# Swaps at the Interface of a Nanobody and a Planctomycetota Dihydroorotate Dehydrogenase

The binder covers a surface formed by a helix, the loops near it and a short strand. Greasy side chains sit there among acidic and basic ones, and the strand offers its backbone for pairing. The target is dihydroorotate dehydrogenase from Planctomycetota, possibly one domain of it. The binder is a nanobody. No laboratory affinity measurements support the outcomes below; they and the structures are computed.

Target sequence: MSVLIVGGDHLGSIPKELDKIGVNDIKHLAGRSNQKMRNSIPESMDFIIVLCDYVNHNLSHKIKEYASLKEIPVVYAKRSWSSIYQKIKDNQCQLKKKGLLFPLN

Starting nanobody: QVQLVESGGGSVQAGGSLRLSCAASGRTSSSLSMAWFRQAPGKERENVAVIVWYSDRTYYAESVKGRFTISRDNAKNTVYLQMNSLKPEDTAVYYCAASNYVRGGLGGPGEFDYWGQGTQVTVSS

Co-folded model of the target and the binder:
């Protein structure tokens, strides 16, 4: 399962925790990136995590438009594993409709 | 920004060993994987090993499996390449690289965001 994480200067333990739940293809786009999104985003991702407190307004808008065009589910969370875990859990029905299944406890 | 500095290159006889080091500095916590590449004269840059920074997953080119070992020291923000049973065809400039992208396996140079200046390894017959 693959994820694009948008925002933050660093991810701390988040990549390790995502790996434990079967998300082991990870791209990070830092919240201060000025690079073109097309060159920074792989052609396919299963879902996107936006770290709300660490992403600029323009990047957030571009990610929302990209995700809508490609029909990629987006999860909005704070930069912590507990927030990400809870938001994945809260959106589990919508993620399942896109064929994404998480081994959550 | 991440800055990468390789060391440990040099000349060695076939069958010998070298250990390369790559010291990382700057915003190293934003890197998700690190790798060693090599480039022999007249050839394209080749990925020889990858390590996932937040796990123990490692990947190797078939040409170096069993002879090369990639490892890390998180306290020193350093990645190593232990090269054993060296052959003349291992002669190259070796580059350390870092990426904000993890994939299952080796990757191309375009998938790596940060590069060192390289260190020469020469293996004589």
């Amino acid at each position: 399962m693959s994820v694009l994480i948008v925002g933050g200067d660093h991810l701390g333990s988040i990549p390790k925790e995502l790996d434990k739940i079967g998300v082991n293809d990870i791209k990070h786009l830092a919240g201060r990136s000025n690079q073109k999104m097309r060159n920074s985003i792989p052609e396919s991702m299963d879902f996107i995590i936006v770290l709300c407190d660490y992403v600029n307004h323009n990047l957030s808008h571009k990610i929302k438009e990209y995700a809508s065009l490609k029909e990629i589910p987006v999860v909005y969370a704070k930069r912590s594993w507990s927030s990400i875990y809870q938001k994945i859990k809260d959106n589990q029905c919508q993620l399942k409709k896109k064929g994404l299944l998480f081994p959550l406890n | 920004q991440v800055q990468l500095v390789e060391s440990g290159g040099g000349s060695v006889q076939a069958g010998g060993s070298l250990r390369l080091s790559c010291a990382a500095s700057g915003r190293t916590s934003s890197s998700l994987s690190m790798a060693w590449f090599r480039q022999a004269p007249g050839k394209e840059r080749e990925n020889v090993a990858v390590i996932v920074w937040y796990s123990d997953r490692t990947y190797y080119a078939e040409s170096v499996k069993g002879r090369f070992t990639i490892s890390r020291d998180n306290a020193k923000n350093t990645v190593y390449l232990q090269m054993n049973s060296l052959k003349p065809e291992d002669t190259a400039v070796y580059y350390c690289a870092a990426s904000n992208y993890v994939r299952g396996g080796l990757g191309g140079p375009g998938e790596f965001d940060y590069w060192g200046q390289g260190t020469q390894v020469t293996v004589s017959s």

Numbering is sequential along each chain. In the starting model, the binder's Leu32, in CDR1, rests against target Pro15 and Ile26. From CDR2, Tyr54 covers Pro15, Lys16 and Asp19, and Arg57 forms a salt bridge with Asp19. In CDR3, Tyr101 lies over Ile26, Lys27 and Pro42, flanked by two residues that pair with the target's backbone. Each mutant below is compared with the incumbent, the best design so far.

## Asn100 to Ser, Val102 to Gly

Both swaps fall in CDR3. Asn100 shares a backbone-to-backbone hydrogen bond with target His28, and Val102 shares one with target Ile26. The double mutant is predicted to bind far better and becomes the incumbent. Both backbone pairings survive, and the Ser100 side chain adds hydrogen bonds to Lys27 and to the backbone of His28. Elsewhere, Tyr54 gains a hydrogen bond to the backbone of Asn24, and Tyr101 reaches Met45. Smaller side chains may let the loop fit more closely, but the two swaps are not separated.

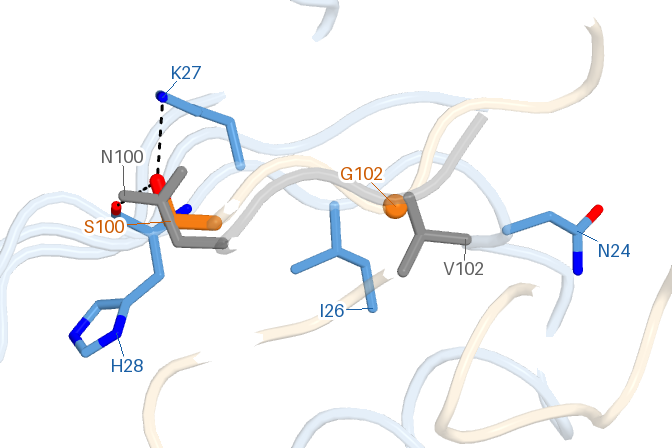
Asn100 to Ser and Val102 to Gly near target Asn24, Ile26, Lys27 and His28, with old side chains gray, new ones orange and target residues blue. Only one of the repeated predictions is pictured each time, with dashes for its possible hydrogen bonds; a bond that most other predictions lack is treated as absent in the text.

## Gly104 to Ala

Gly104, also in CDR3, makes a hydrogen bond to target Asp25 through its own backbone. The predicted effect of the swap is positive, and the mutant replaces the incumbent. Ala104 itself has only slight contact with Asp25, and the old hydrogen bond is gone. Instead, the neighboring Arg103 now lies against Asp25, while Tyr101 moves off it. The gain may come from placing a positive side chain beside a negative one.

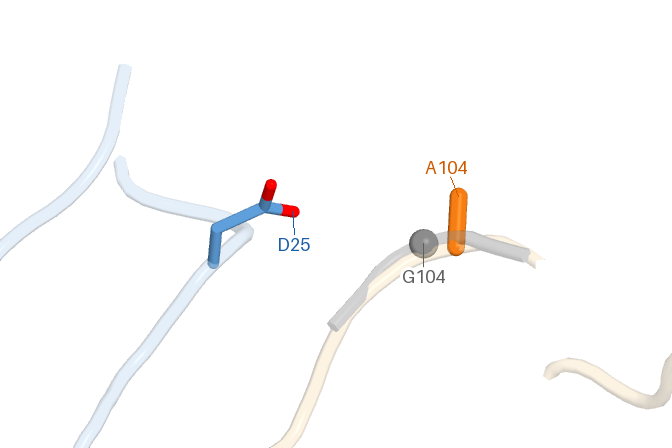
Gly104 to Ala beside target Asp25.

## Tyr54 to Arg, Arg57 to Gly

These CDR2 swaps alter two anchors over the helix. In the incumbent, Tyr54 covers Pro15, Lys16, Asp19, Asn24 and Ile26, and its side chain hydrogen-bonds to the backbone of Asn24 and Ile26. Arg57 holds its salt bridge with Asp19. By the model, the double mutant is much less likely to bind, and the incumbent stays. The mutant has no reliable predicted placement, so no new contacts can be read. One likely factor is that Gly57 has no charge to pair with Asp19, though the share of each swap is unknown.

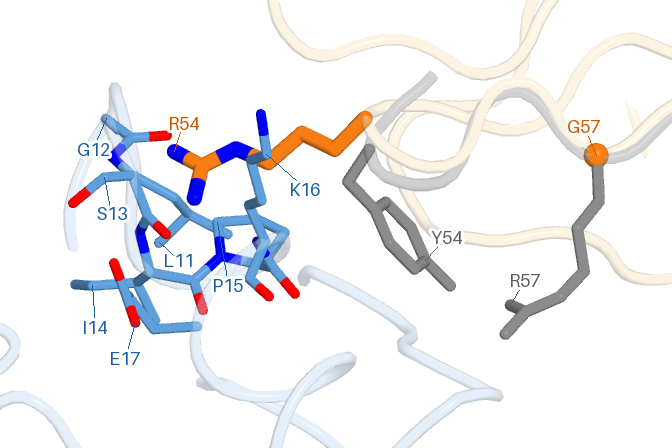
Tyr54 to Arg and Arg57 to Gly, laid onto the earlier design's pose, near target residues Leu11 to Glu17, including Pro15 and Lys16.

## Arg103 to His

In CDR3, Arg103 lies along target Asp25. His is shorter and usually carries less positive charge. The swap is predicted to be severely harmful, so the incumbent is kept. The model does not settle on a pose for the mutant. Weaker charge pairing with Asp25 is a plausible cause.

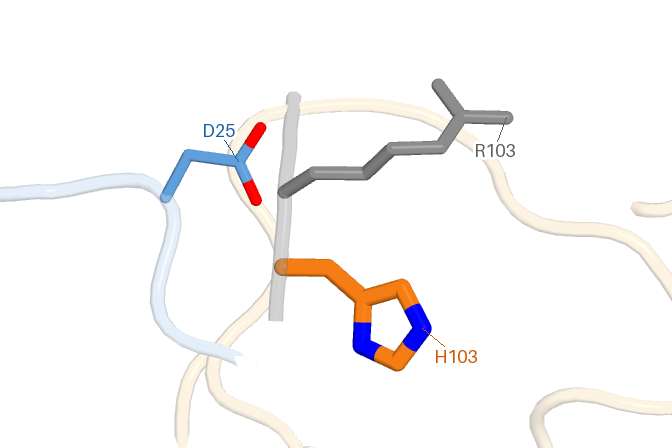
Arg103 to His beside target Asp25.

## Ser100 to Val, Gly102 to Phe

Ser100 hydrogen-bonds to target Lys27 and His28, using both side chain and backbone at His28. Gly102 pairs with the backbone of Ile26. With both replaced, the mutant is predicted to bind far worse, and the incumbent holds its place. No trustworthy arrangement emerges for it. Val cannot replace the side-chain hydrogen bonds of Ser, and Phe is much bulkier than Gly; either change could be responsible.

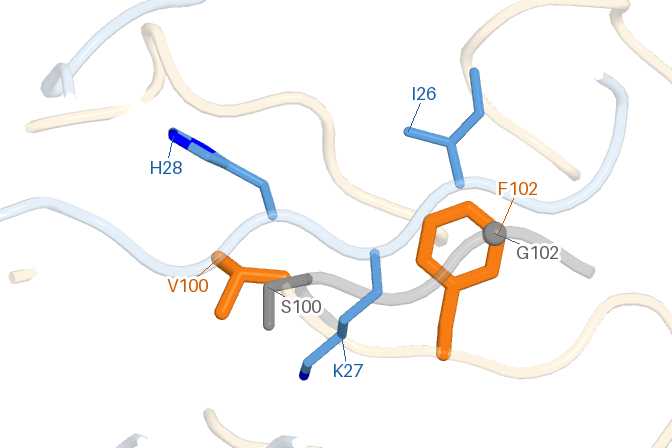
Ser100 to Val and Gly102 to Phe, laid onto the earlier design's pose, near target Ile26, Lys27 and His28.

## Tyr54 to Thr

This swap tests Tyr54 alone. Its ring still spans Pro15, Lys16, Asp19, Asn24 and Ile26, with side-chain hydrogen bonds to the backbone of the last two. Thr keeps a hydroxyl but loses the ring. The predicted effect is strongly negative, and the incumbent remains. The mutant's position against the target is uncertain. Thr is probably too small to cover the same surface.

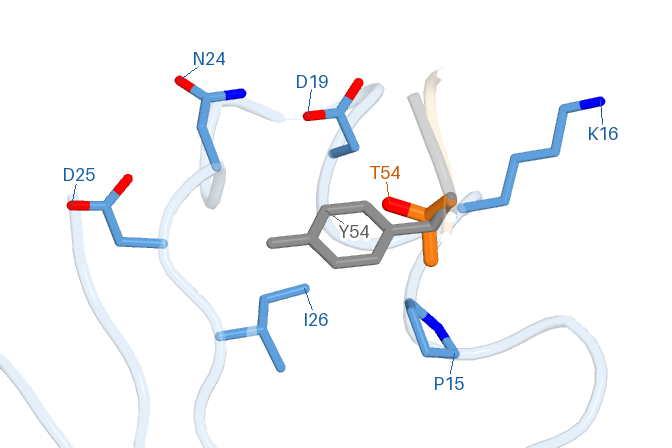
Tyr54 to Thr, laid onto the earlier design's pose, near target Pro15, Lys16, Asp19, Asn24, Asp25 and Ile26.

## Ser100 to Asn, Tyr101 to Arg

Here Ser100, with its hydrogen bonds to Lys27 and His28, changes together with Tyr101, which covers Ile26, Lys27, Pro42 and Met45. The pair is predicted to be roughly harmless, neither better nor worse, and the incumbent is retained. Asn100 keeps only the backbone pairing with His28. Arg101 forms a salt bridge with Asp25 and still touches Lys27, but leaves the greasy residues. The binder's Arg27 gains a hydrogen bond to the backbone of Asp9, while Tyr54 loses its bond to the backbone of Asn24. The new charge pairing may offset the lost contacts.

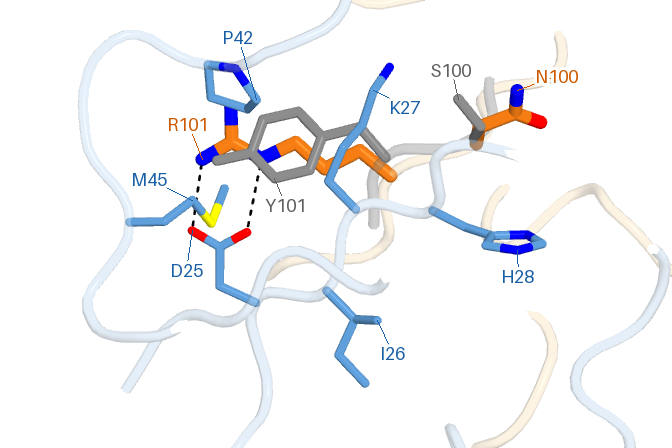
Ser100 to Asn and Tyr101 to Arg near target Asp25, Ile26, Lys27, His28, Pro42 and Met45.

## Trp53 to Leu, Gly102 to Val

Trp53, in CDR2, has no steady contact with the target, whereas Gly102 pairs with the backbone of Ile26. The double mutant is predicted to bind worse, so the incumbent carries on. Val102 keeps the backbone pairing. Arg27 gains a salt bridge with Asp9, and Ala104 a backbone hydrogen bond to Asp25, but Leu32 and Tyr54 both come away from Ile26, and Tyr54 loses its hydrogen bond to the backbone of Asn24. Added bulk at position 102 may disturb this packing, although Leu53 changes at the same time.

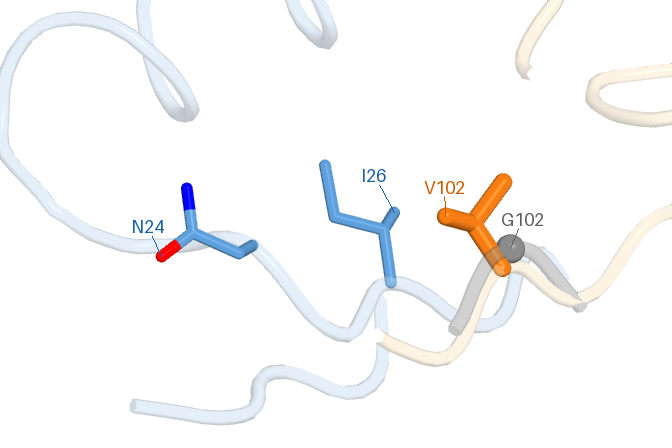
Gly102 to Val near target Asn24 and Ile26.

## Ser29 to Asn, Asp113 to Arg

Ser29, in CDR1, only grazes target Asp9 and His10. Asp113, late in CDR3, has similarly light contact with Lys27. Together, the swaps are predicted to be very harmful, and the incumbent is unchanged. No dependable pose is available. Arg113 would place a positive charge near Lys27 where a negative one had been, a possible source of repulsion, but the role of Asn29 cannot be ruled out.

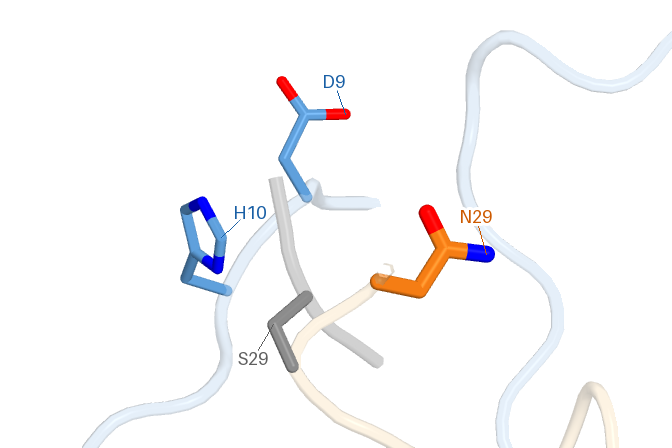
Ser29 to Asn near target Asp9 and His10.

## Arg103 to Glu

This swap reverses the charge of the side chain lying against target Asp25. The mutant is much less likely to bind, by the model, and the incumbent survives. Its pose is unresolved. Two negative side chains would face each other here, so repulsion is a likely explanation.

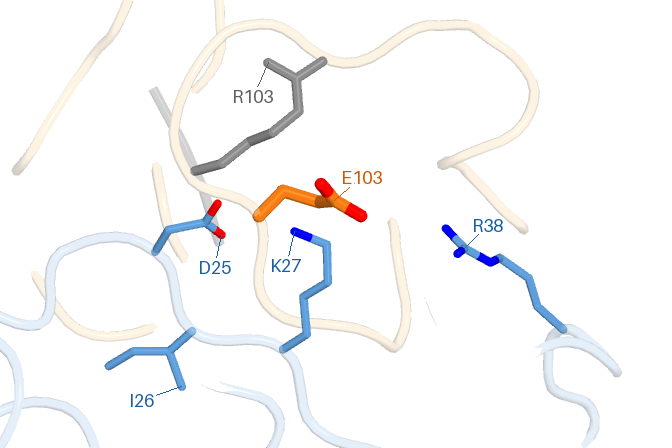
Arg103 to Glu near target Asp25, Ile26, Lys27 and Arg38.

## Ser55 to Val

Ser55, in CDR2, makes only marginal contact with target Asp19. The swap to Val is predicted to be harmless, with no clear gain, and the incumbent stays. Val55 settles against Asp19, and Tyr101 gains packing and a hydrogen bond at Asp25. Meanwhile, Tyr54 pulls away from Asp19 and drops its hydrogen bond to the backbone of Asn24. The gains and losses may simply cancel.

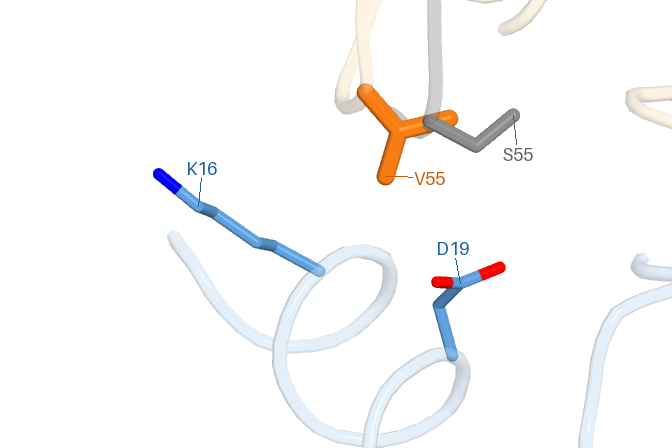
Ser55 to Val near target Lys16 and Asp19.

## Arg103 to Asp, Ala104 to Gly

Arg103 lies against Asp25, with Ala104 in slight contact beside it. One swap reverses a charge; the other restores the starting glycine. The predicted effect of the pair is strongly negative, leaving the incumbent in place. The model gives no firm pose. Asp103 would probably be repelled by Asp25, but Gly104 may also contribute.

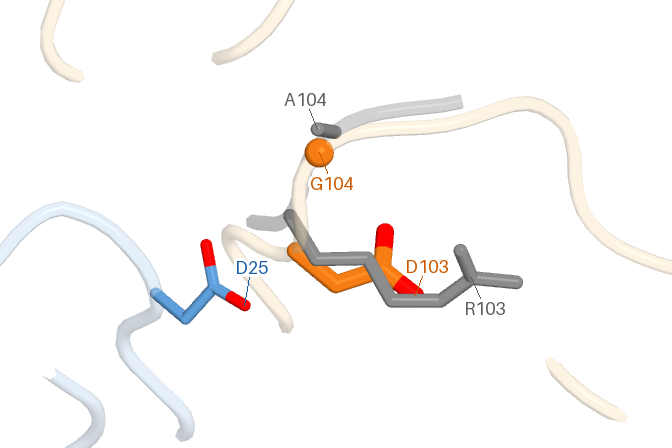
Arg103 to Asp and Ala104 to Gly, laid onto the earlier design's pose, near target Asp25.

## Ser31 to Thr

Ser31, in CDR1, has no steady contact with the target, and Thr adds only one methyl group. This mutant is predicted to bind better and becomes the incumbent. Thr31 still does not touch the target, but its neighbor Ser30 gains a hydrogen bond to His28. The benefit therefore seems indirect, perhaps through a small shift in the loop.

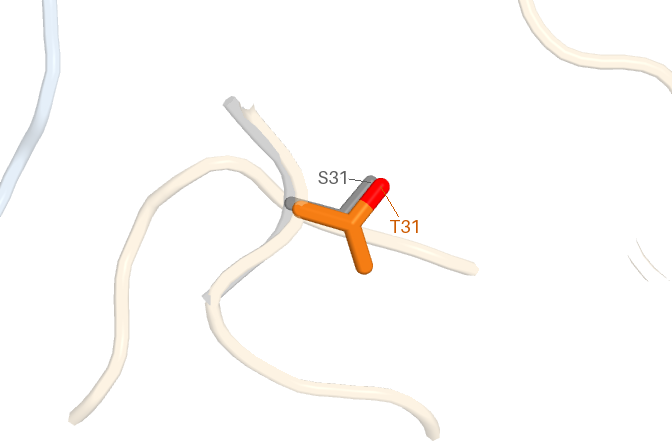
Ser31 to Thr, with no target residue close enough to be drawn.

## Tyr54 to Phe, Arg57 to Gln

In the new incumbent, Tyr54 rests on Pro15, Asp19 and Ile26 and hydrogen-bonds through its side chain to the backbone of Asn24 and Ile26. Arg57 keeps its salt bridge with Asp19. Phe retains the ring without the hydroxyl; Gln is polar but uncharged. The double mutant is predicted to bind far worse, and the incumbent is not displaced. Its placement is unclear. Loss of the hydroxyl, the charge or both could explain the fall.

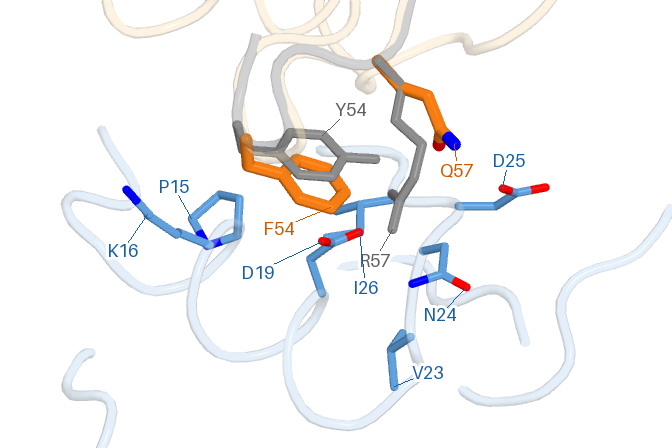
Tyr54 to Phe and Arg57 to Gln, laid onto the earlier design's pose, near target Pro15, Lys16, Asp19, Val23, Asn24, Asp25 and Ile26.

## Trp53 to Leu, Gly110 to Asp

Neither Trp53 nor Gly110, in CDR3, steadily touches the target. The combination is predicted to be harmless, about level with the incumbent, which is kept. Tyr101 gains packing and a hydrogen bond at Asp25, and Ala104 a backbone hydrogen bond there. Against that, Ser29 loses a hydrogen bond to the backbone of Asp9, Ser30 loses its bond to His28, and Arg103 leaves Asp25. This looks like another even trade.

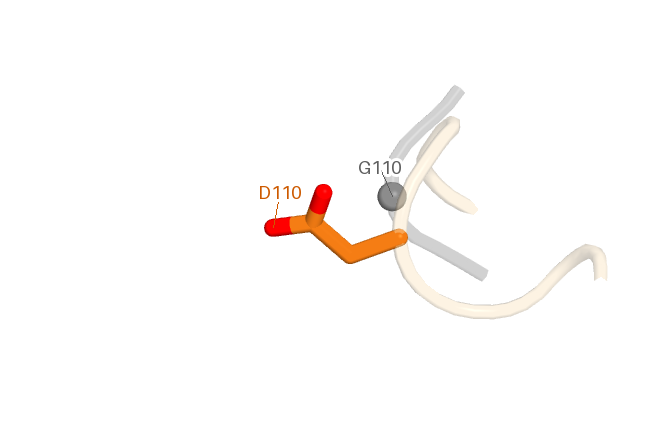
Gly110 to Asp, with no target residue close enough to be drawn.

## Asp56 to Gly

Asp56 lies in CDR2 between the important contacts but makes none itself. Its removal is predicted to be neutral, and the incumbent stands. Gly56 also leaves the target alone, which fits a side chain whose charge plays little part here.

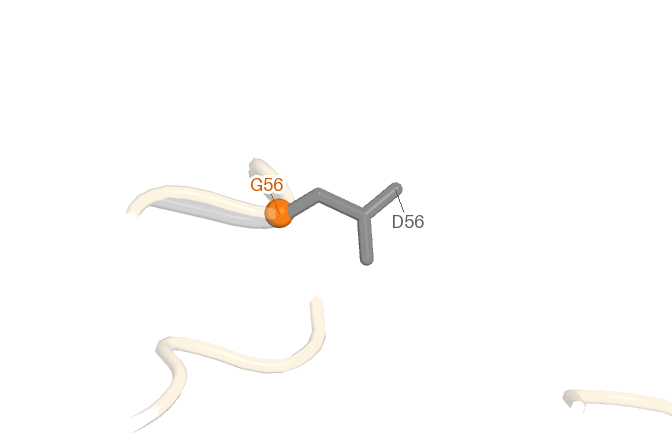
Asp56 to Gly, with no target residue close enough to be drawn.

## Tyr101 to Asn

Tyr101 spreads over target Ile26, Lys27, Pro42 and Met45. Asn is smaller, polar and uncharged. By the model, this mutant is far less likely to bind, and the incumbent persists. No pose can be trusted. Asn probably cannot cover the greasy patch, and it lacks the charge that lets Arg pair with Asp25.

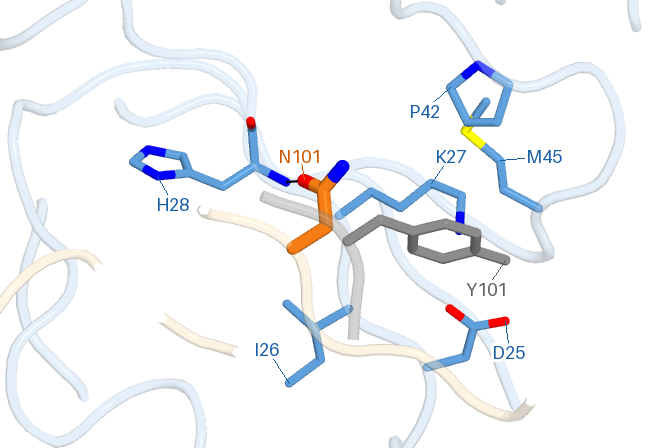
Tyr101 to Asn near target Asp25, Ile26, Lys27, His28, Pro42 and Met45.

## Val52 to Ile, Trp53 to Leu

Both CDR2 residues lack steady contact with the target. Together, the swaps are predicted to be helpful, and the mutant takes over as the incumbent. Ile52 and Leu53 do not touch the target either, so the contacts do not explain the gain, nor does this mutant show which swap supplies it.

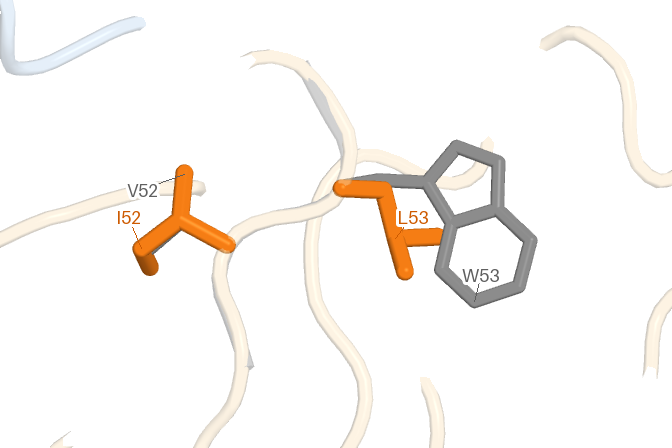
Val52 to Ile and Trp53 to Leu, with no target residue close enough to be drawn.

## Arg27 to Pro

Arg27, in CDR1, sits near target Arg32, a pairing of like charges. Its swap to Pro is predicted to make little difference, and the incumbent is retained. Pro27 has no steady contact. Removing the like charge brings no clear benefit, so any repulsion there is probably weak.

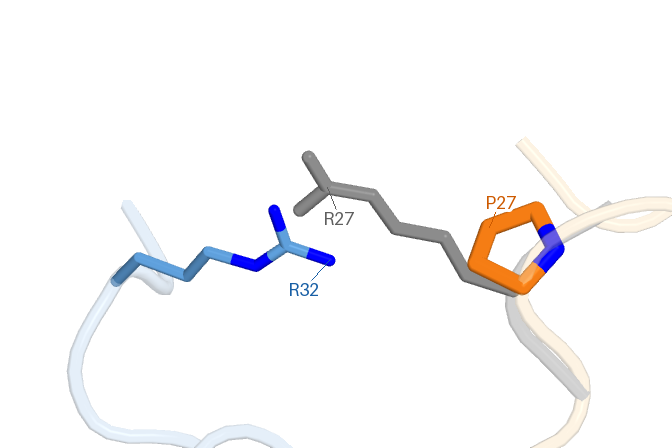
Arg27 to Pro near target Arg32.

## The Best Design

The overall best is the mutant with Ile52 and Leu53, which also carries Thr31, Ser100, Gly102 and Ala104. It is predicted to bind far better than the starting nanobody.

Final nanobody: QVQLVESGGGSVQAGGSLRLSCAASGRTSSTLSMAWFRQAPGKERENVAVIILYSDRTYYAESVKGRFTISRDNAKNTVYLQMNSLKPEDTAVYYCAASSYGRAGLGGPGEFDYWGQGTQVTVSS

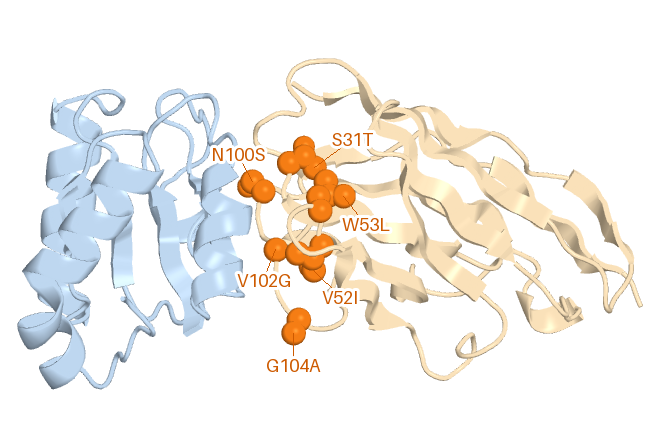
The whole final complex, with the target pale blue, the binder pale orange and the side chains that differ from the start shown as orange spheres.

## What This Target Wants from a Binder

The predictions favor a large aromatic side chain with a hydroxyl at position 54, covering Pro15 and Ile26 and reaching the strand's backbone. Thr alone fails there; Arg and Phe fail only alongside changes at Arg57, so their own effects remain uncertain. Keeping a positive residue at 57, opposite Asp19, is sensible but not tested alone.

Position 103 wants Arg beside Asp25. His and Glu each do badly there, as does Asp when paired with Gly104. Position 101 wants reach: Tyr covers the greasy patch, Arg may substitute by pairing with Asp25, and the small, neutral Asn does not suffice.

Small residues at 100 and 102 suit the pairing with His28 and Ile26, although every test there combines two swaps. Ala is favored over Gly at 104. Away from direct contact, Thr31 helps, and the Ile52 and Leu53 pair helps for reasons the contacts do not show. The main things to avoid are negative charge facing Asp25, loss of the broad side chain at 54 and, more tentatively, bulk at 102.